# Designing a minibinder for ribosomal protein S15

The target is 30S ribosomal protein S15 from Candidatus Nanopusillus sp.

Target sequence: MEEVQKQVNPEEVKQIILDLWKKGYTKSDIGRILKEEYNIYDIRDVLGKKLSMVLEELGVKEDIPEDLLFLFRKAFRIMKHLERNKHDPHAKKALERVESQIKILIRYYIRKKKLPSNFRYSRGIVKIYGST

Starting binder: SLEEAEEFFVALLKSAGFTDEEVEEFLEEARQYLEEFIELRRRYGYDGEQFRREIQEFFFAILDEILEEFKEAKRQQ

Co-folded model of the target and the binder:
């Protein structure tokens, strides 16, 4: 059998990278773990991109369920509006509602094991996922 | 079932000292969130049969967050 049939699916590699990142591993740790546990010696051979670019893409698109990503984007838009219109009580209430919806989905997805148990809402995460 | 989840939370809330009016308000808010999640997830190819099987878990997640937000608000007063 050819060595090629043992190569890891690129989508599996992306998921592994994101899972490790969310656990707090450094880029160096991720590289080491991929080498030692998954026999991936150069991520560029599998993904064609360096780790930092892969993480940037994955943090936006692949590990966040699409309904949750929609809410992050909605929260980001409201936050941008509030930067321009600092005293808008309707927008403030709307942001609070969307933030509650986000927290609810996070609780649900942690139970369903679609998000890691240490995944937490913050306004920093809204900027990371919602600006895309 | 959803009915069983509601009965459980009514008992929990009453044992925590909430009035009948407060309990009904929490349940009504929870039902509103549930309707919002049904509509949101329909857009993403959500399967109605899978939602029905998971409706109790959604309802619990909703009520847990509502109660936590209420407790947080009381601590800050």

Nothing here is measured: every structure and outcome is a computed prediction.

## Candidate 1

Binder Y33 hydrogen-bonds to target R97 and touches S100, Q101 and I104. Binder E65 lies against target K103 and I104 and forms a salt bridge with R107. How does Y33D with E65Y fare against the starting design?

Prediction: Far worse. The binder cannot be placed reliably. Losing both an aromatic surface and a charge pair is a plausible cause.

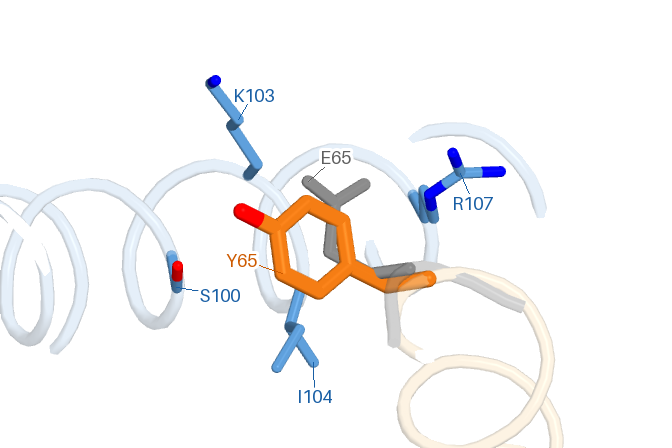
E65Y laid onto the earlier pose, with the old side chain gray, the new one orange and target S100, K103, I104 and R107 blue. Each close-up shows one of several predicted models, with close polar atoms joined by dashes; the discussion ignores those that don't recur across predictions.

## Candidate 2

Binder E54 hydrogen-bonds to target Y108 and pairs with K112, while binder E65 pairs with target R107. Would E54D and E65D make the complex more or less stable?

Prediction: Much less stable, with no dependable binding arrangement. Aspartate keeps the charge but is one carbon shorter, so reach may matter.

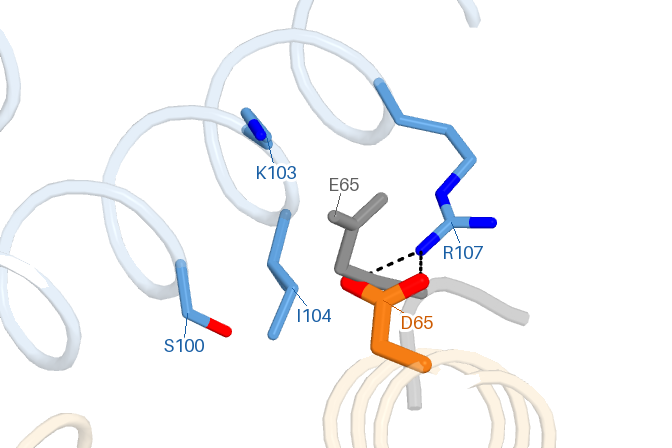
E65D beside target S100, K103, I104 and R107.

## Candidate 3

Binder E36 bonds to target R97 and Q101, binder L40 touches target D67, F70 and L71, and binder E65 pairs with target R107. Does binding improve with E36K, L40I and E65L?

Prediction: No, it is far worse. The binder shifts, bringing K36 to target D67 and F70, I40 to target E66 and D67, and L65 to target I104, R107, Y108 and R111. Removing acidic partners of the target's arginines probably unsettles the original placement.

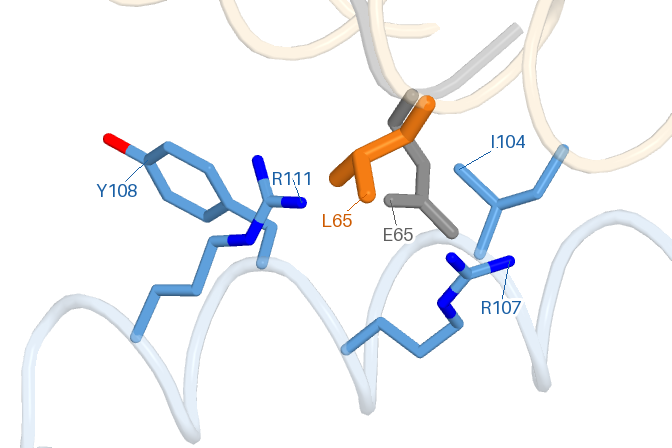
E65L with target I104, R107, Y108 and R111, the old binder laid onto the new pose.

## Candidate 4

Binder Y33 and E65 both touch target I104, and bond to target R97 and R107 respectively. Does binding get better or worse with Y33I and E65I?

Prediction: Far worse, most likely. Both isoleucines reach target I104, but the binder moves, and its E29 and E36 lose their salt bridges to target R97. Hydrophobic contact apparently cannot replace the polar links.

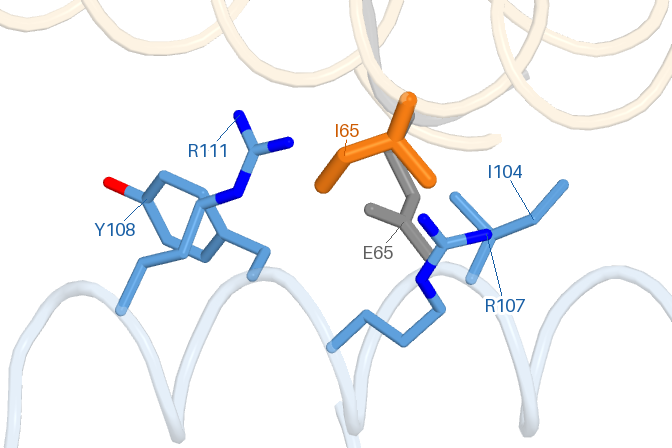
E65I with target I104, R107, Y108 and R111, the old binder laid onto the new pose.

## Candidate 5

Binder E29 and Y33 bond to target R97, and binder E65 to target R107. How does the combination of E29D, Y33D and E65F fare?

Prediction: Far worse. Binder D33 pairs with target R97, which binder D29 only grazes, and binder F65 rests against target S100, K103 and I104. The new salt bridge seems a poor exchange for the tyrosine's packing and the original charge pairs.

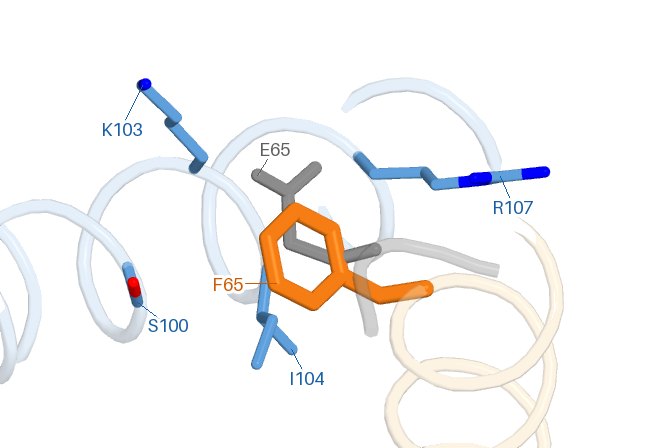
E65F beside target S100, K103, I104 and R107.

## Candidate 6

Binder L40 covers target D67, F70 and L71, and binder E65 pairs with target R107. Would L40K and E65S raise or lower the complex's stability?

Prediction: Stability falls sharply, and no trustworthy pose emerges. Lysine may put charge against a largely hydrophobic patch, while serine cannot form a salt bridge.

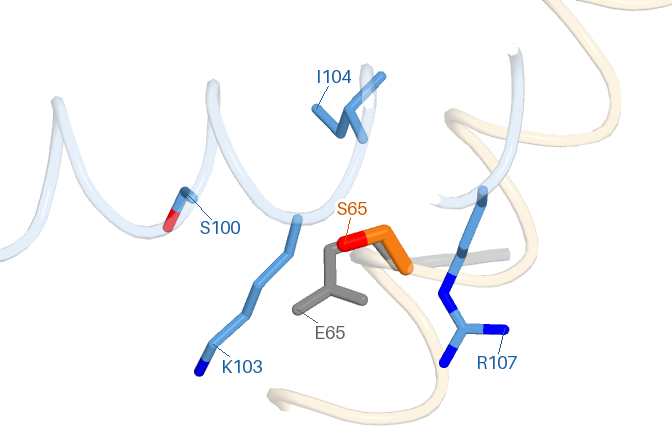
E65S beside target S100, K103, I104 and R107.

## Candidate 7

Binder Y44 touches target E66, D67 and F70, and binder A61 touches target R107 and Y108. Is binding better with Y44F and A61V?

Prediction: Yes, better, and this candidate replaces the starting design as the current lead. Binder F44 keeps the same neighbors, V61 meets target I104, R107 and R111, and binder D64 gains a salt bridge to target R107. Valine may fill space that alanine leaves open, and the tyrosine hydroxyl looks dispensable, but neither substitution is tested alone.

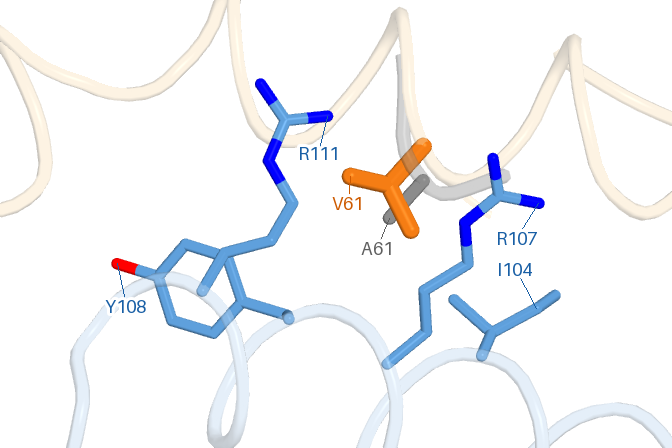
A61V among target I104, R107, Y108 and R111.

## Candidate 8

Binder E36 bonds to target R97 and Q101, binder R43 touches target F70, and binder E69 hydrogen-bonds to target S100. Do E36D, R43K and E69Q make binding worse or better than in the current lead?

Prediction: Better, most likely, and all three are carried forward in the current lead. Those contacts persist, except the hydrogen bond to target Q101, and binder E65 regains a contact with target K103 lost in candidate 7. These small differences do not clearly explain the gain.

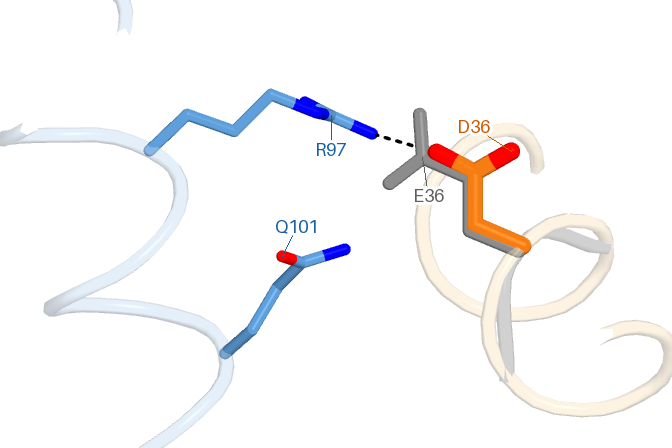
E36D beside target R97 and Q101.

## Candidate 9

Binder R41 pairs with target D67 and hydrogen-bonds to Y109, while binder E65 still pairs with target R107. How does R41Q with E65Y compare with the current lead?

Prediction: It fares worse. Binder Q41 hydrogen-bonds to target D67, and binder Y65 bonds to target S100 while lying along K103, I104 and R107. Trading salt bridges for neutral contacts is the likely cost.

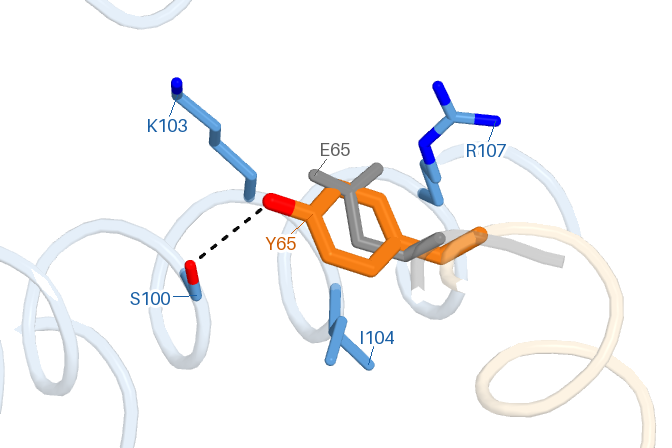
E65Y beside target S100, K103, I104 and R107.

## Candidate 10

Binder F60 has no lasting target contact, whereas E65 meets target K103, I104 and R107. Would the complex be more or less stable with F60Q and E65Y?

Prediction: Less stable. Binder Q60 only brushes target R111, and binder Y65 again hydrogen-bonds to target S100. The missing charge opposite target R107 may be responsible.

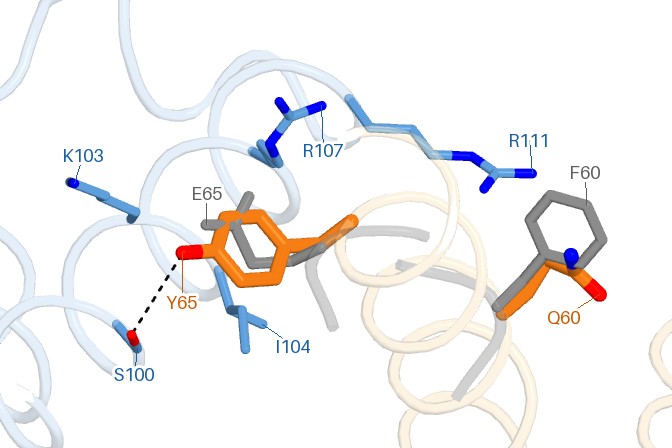
E65Y and F60Q with target S100, K103, I104, R107 and R111.

## Candidate 11

Binder Q56 makes no consistent target contact, and binder E65 pairs with target R107. Does the design bind better with Q56I and E65Y?

Prediction: No, worse. Binder I56 also stays out of regular contact, while Y65 lies along target S100, K103, I104 and R107. This comes close to isolating E65Y and suggests that the ring does not repay the lost salt bridge.

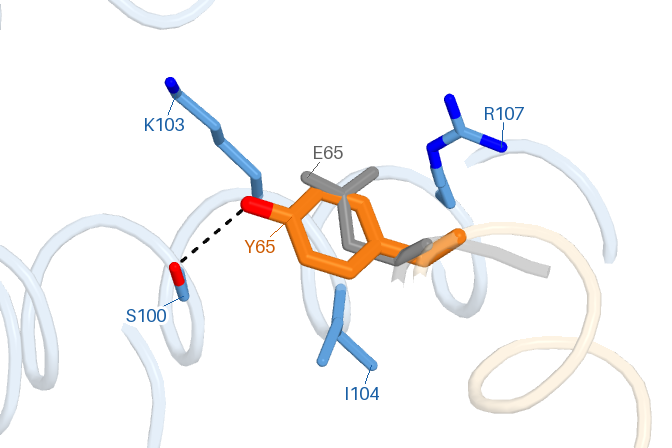
E65Y near target S100, K103, I104 and R107.

## Candidate 12

Binder Q32 grazes target R97, binder Y33 covers target R97, S100, Q101 and I104, and binder R41 bonds to target D67 and Y109. Is binding better or worse with Q32E, Y33F and R41Q?

Prediction: Worse, most likely. Binder E32 gains a salt bridge to target R97 and binder F33 keeps the ring's contacts, but Q41 scarcely reaches target D67. Losing the arginine's bonds may outweigh the new pair.

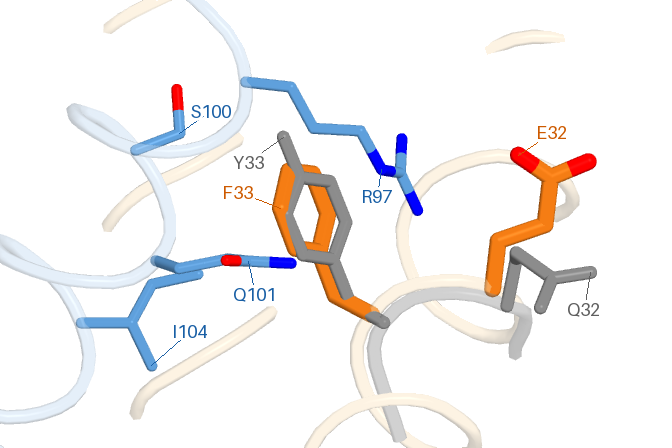
Y33F and Q32E with target R97, S100, Q101 and I104.

## Candidate 13

Binder Q32 sits at the edge of target R97, and binder E65 pairs with target R107. How does Q32E with E65Y fare?

Prediction: Worse than the current lead. Binder E32 again pairs with target R97, and binder Y65 touches target S100, K103, I104 and R107, while binder Q69 loses its bond to target S100. An added salt bridge elsewhere seemingly does not replace the one to target R107.

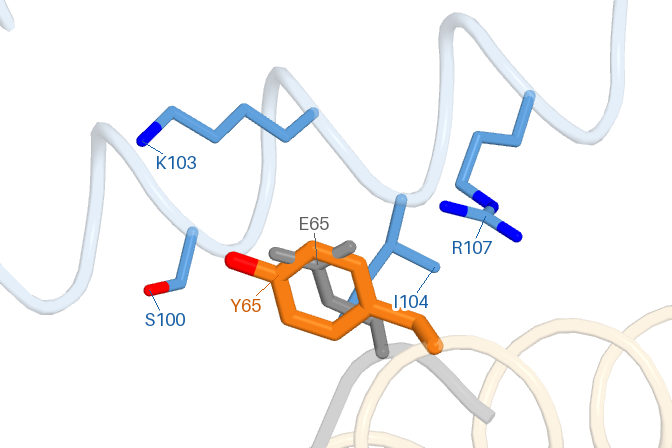
E65Y against target S100, K103, I104 and R107.

## Candidate 14

Binder Y33 covers target R97, S100, Q101 and I104, while binder E54 and E65 pair with target K112 and R107 respectively. Would Y33F, E54M and E65Y leave the complex more or less stable?

Prediction: Much less stable. Binder F33 keeps its neighbors, M54 rests on target Y108, and binder Y65 bonds to target S100. Removing both acids from this basic stretch of the target probably explains the large drop.

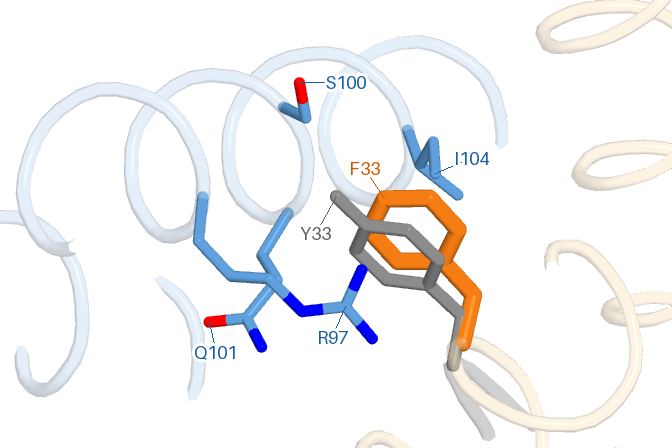
Y33F beside target R97, S100, Q101 and I104.

## Candidate 15

Binder L40 and F44 both touch target D67 and F70, and binder E65 pairs with target R107. Do L40V, F44H and E65N improve binding?

Prediction: No, it is far worse, and the binder's placement is uncertain. Smaller valine and more polar histidine may cover target F70 poorly, while asparagine removes a charge pair.

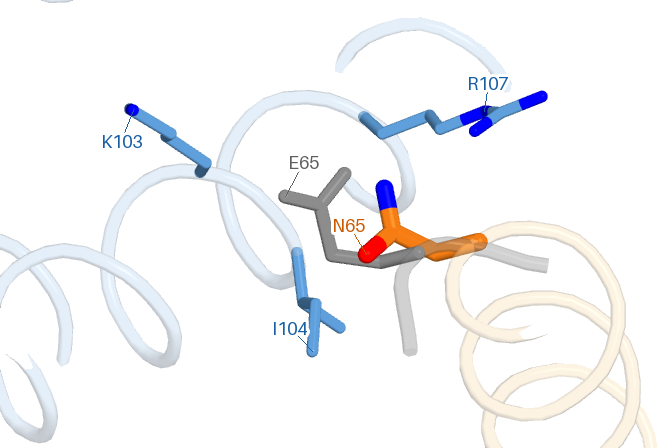
E65N beside target K103, I104 and R107.

## Candidate 16

Binder Y33 contacts target R97, S100, Q101 and I104, and binder F58 lies against target L105 and Y108. Does binding get worse or better with Y33F and F58Y?

Prediction: Worse, most likely. Both rings keep their neighbors and binder Y58 adds target I104, but binder F37 loses target Q101, I104 and L105. The added hydroxyl may disturb this hydrophobic cluster.

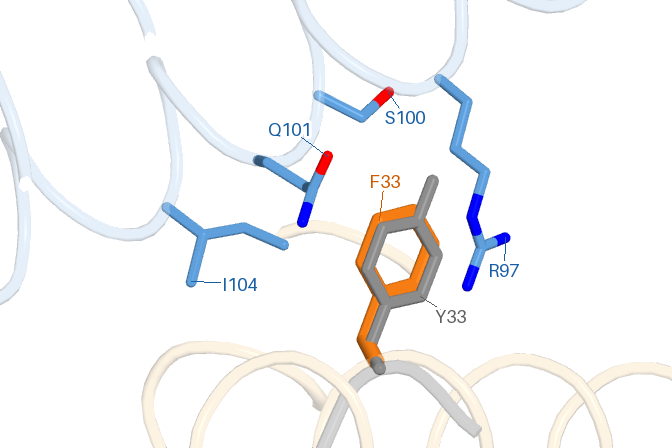
Y33F near target R97, S100, Q101 and I104.

## Candidate 17

Binder Y33 and I62 both touch target I104, with the tyrosine also reaching target R97. How does Y33F with I62A fare against the current lead?

Prediction: Far worse. Binder A62 still touches target I104, but binder V61 no longer does, and F33 loses target R97. Alanine probably leaves the interface underfilled, though Y33F may contribute.

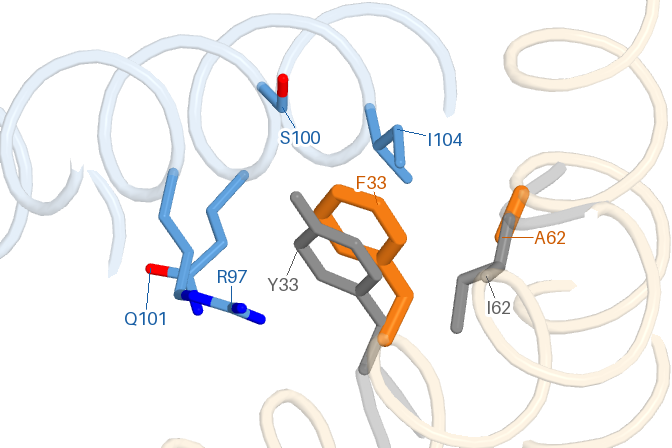
Y33F and I62A with target R97, S100, Q101 and I104.

## Candidate 18

Binder K43 touches target F70, binder E54 bonds to target Y108 and K112, and binder E65 pairs with target R107. Would K43R, E54N and E65L make the complex more or less stable?

Prediction: Much less stable. The restored binder R43 touches target F70, binder N54 keeps the hydrogen bond to target Y108, and binder L65 meets target K103, I104 and R107. Both salt bridges disappear, the likely cause here as in candidate 14.

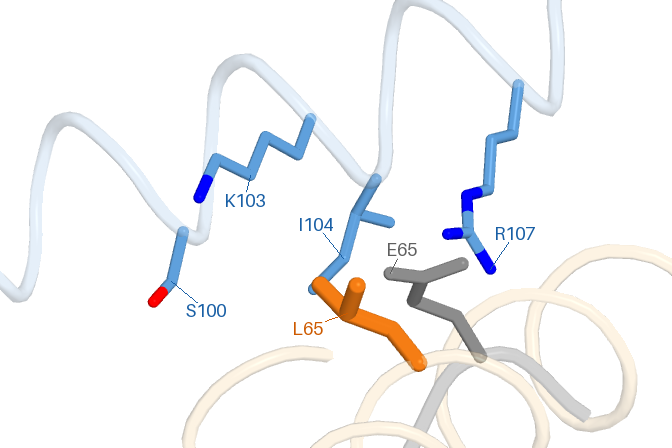
E65L with target S100, K103, I104 and R107, the old binder laid onto the new pose.

## What does this target want from a binder?

The best predicted design is candidate 8, which carries E36D, R43K, Y44F, A61V and E69Q.

Final binder: SLEEAEEFFVALLKSAGFTDEEVEEFLEEARQYLEDFIELRRKFGYDGEQFRREIQEFFFVILDEILEQFKEAKRQQ

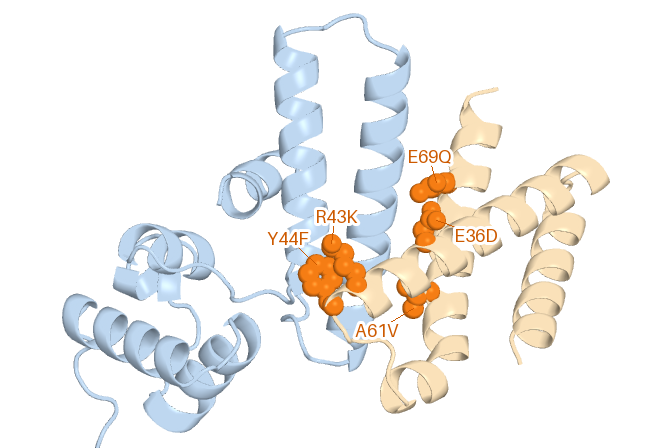
The final complex, with the target pale blue, the binder pale orange and side chains that differ from the start as orange spheres.

The predictions favor a hydrophobic center built from the binder's second and third helices. Binder Y33, F37, F58, V61 and I62 cover the area around target I104, L105 and Y108, while binder L40 and F44 cover target F70. Aromatic or branched nonpolar side chains appear to suit these positions.

Around that center, they favor complementary charges: binder E65 with target R107, binder E54 with target K112, binder D36 with target R97, and binder R41 with target D67. Every candidate that replaces E65 is predicted to bind worse, although each also carries other substitutions.

The predictions argue against neutralizing or shortening the binder's glutamates at 54 and 65, removing its charge at 41, shrinking positions 33 or 62, and adding polarity at 40, 44 or 58. Because substitutions always come in groups, each single-position preference remains an inference.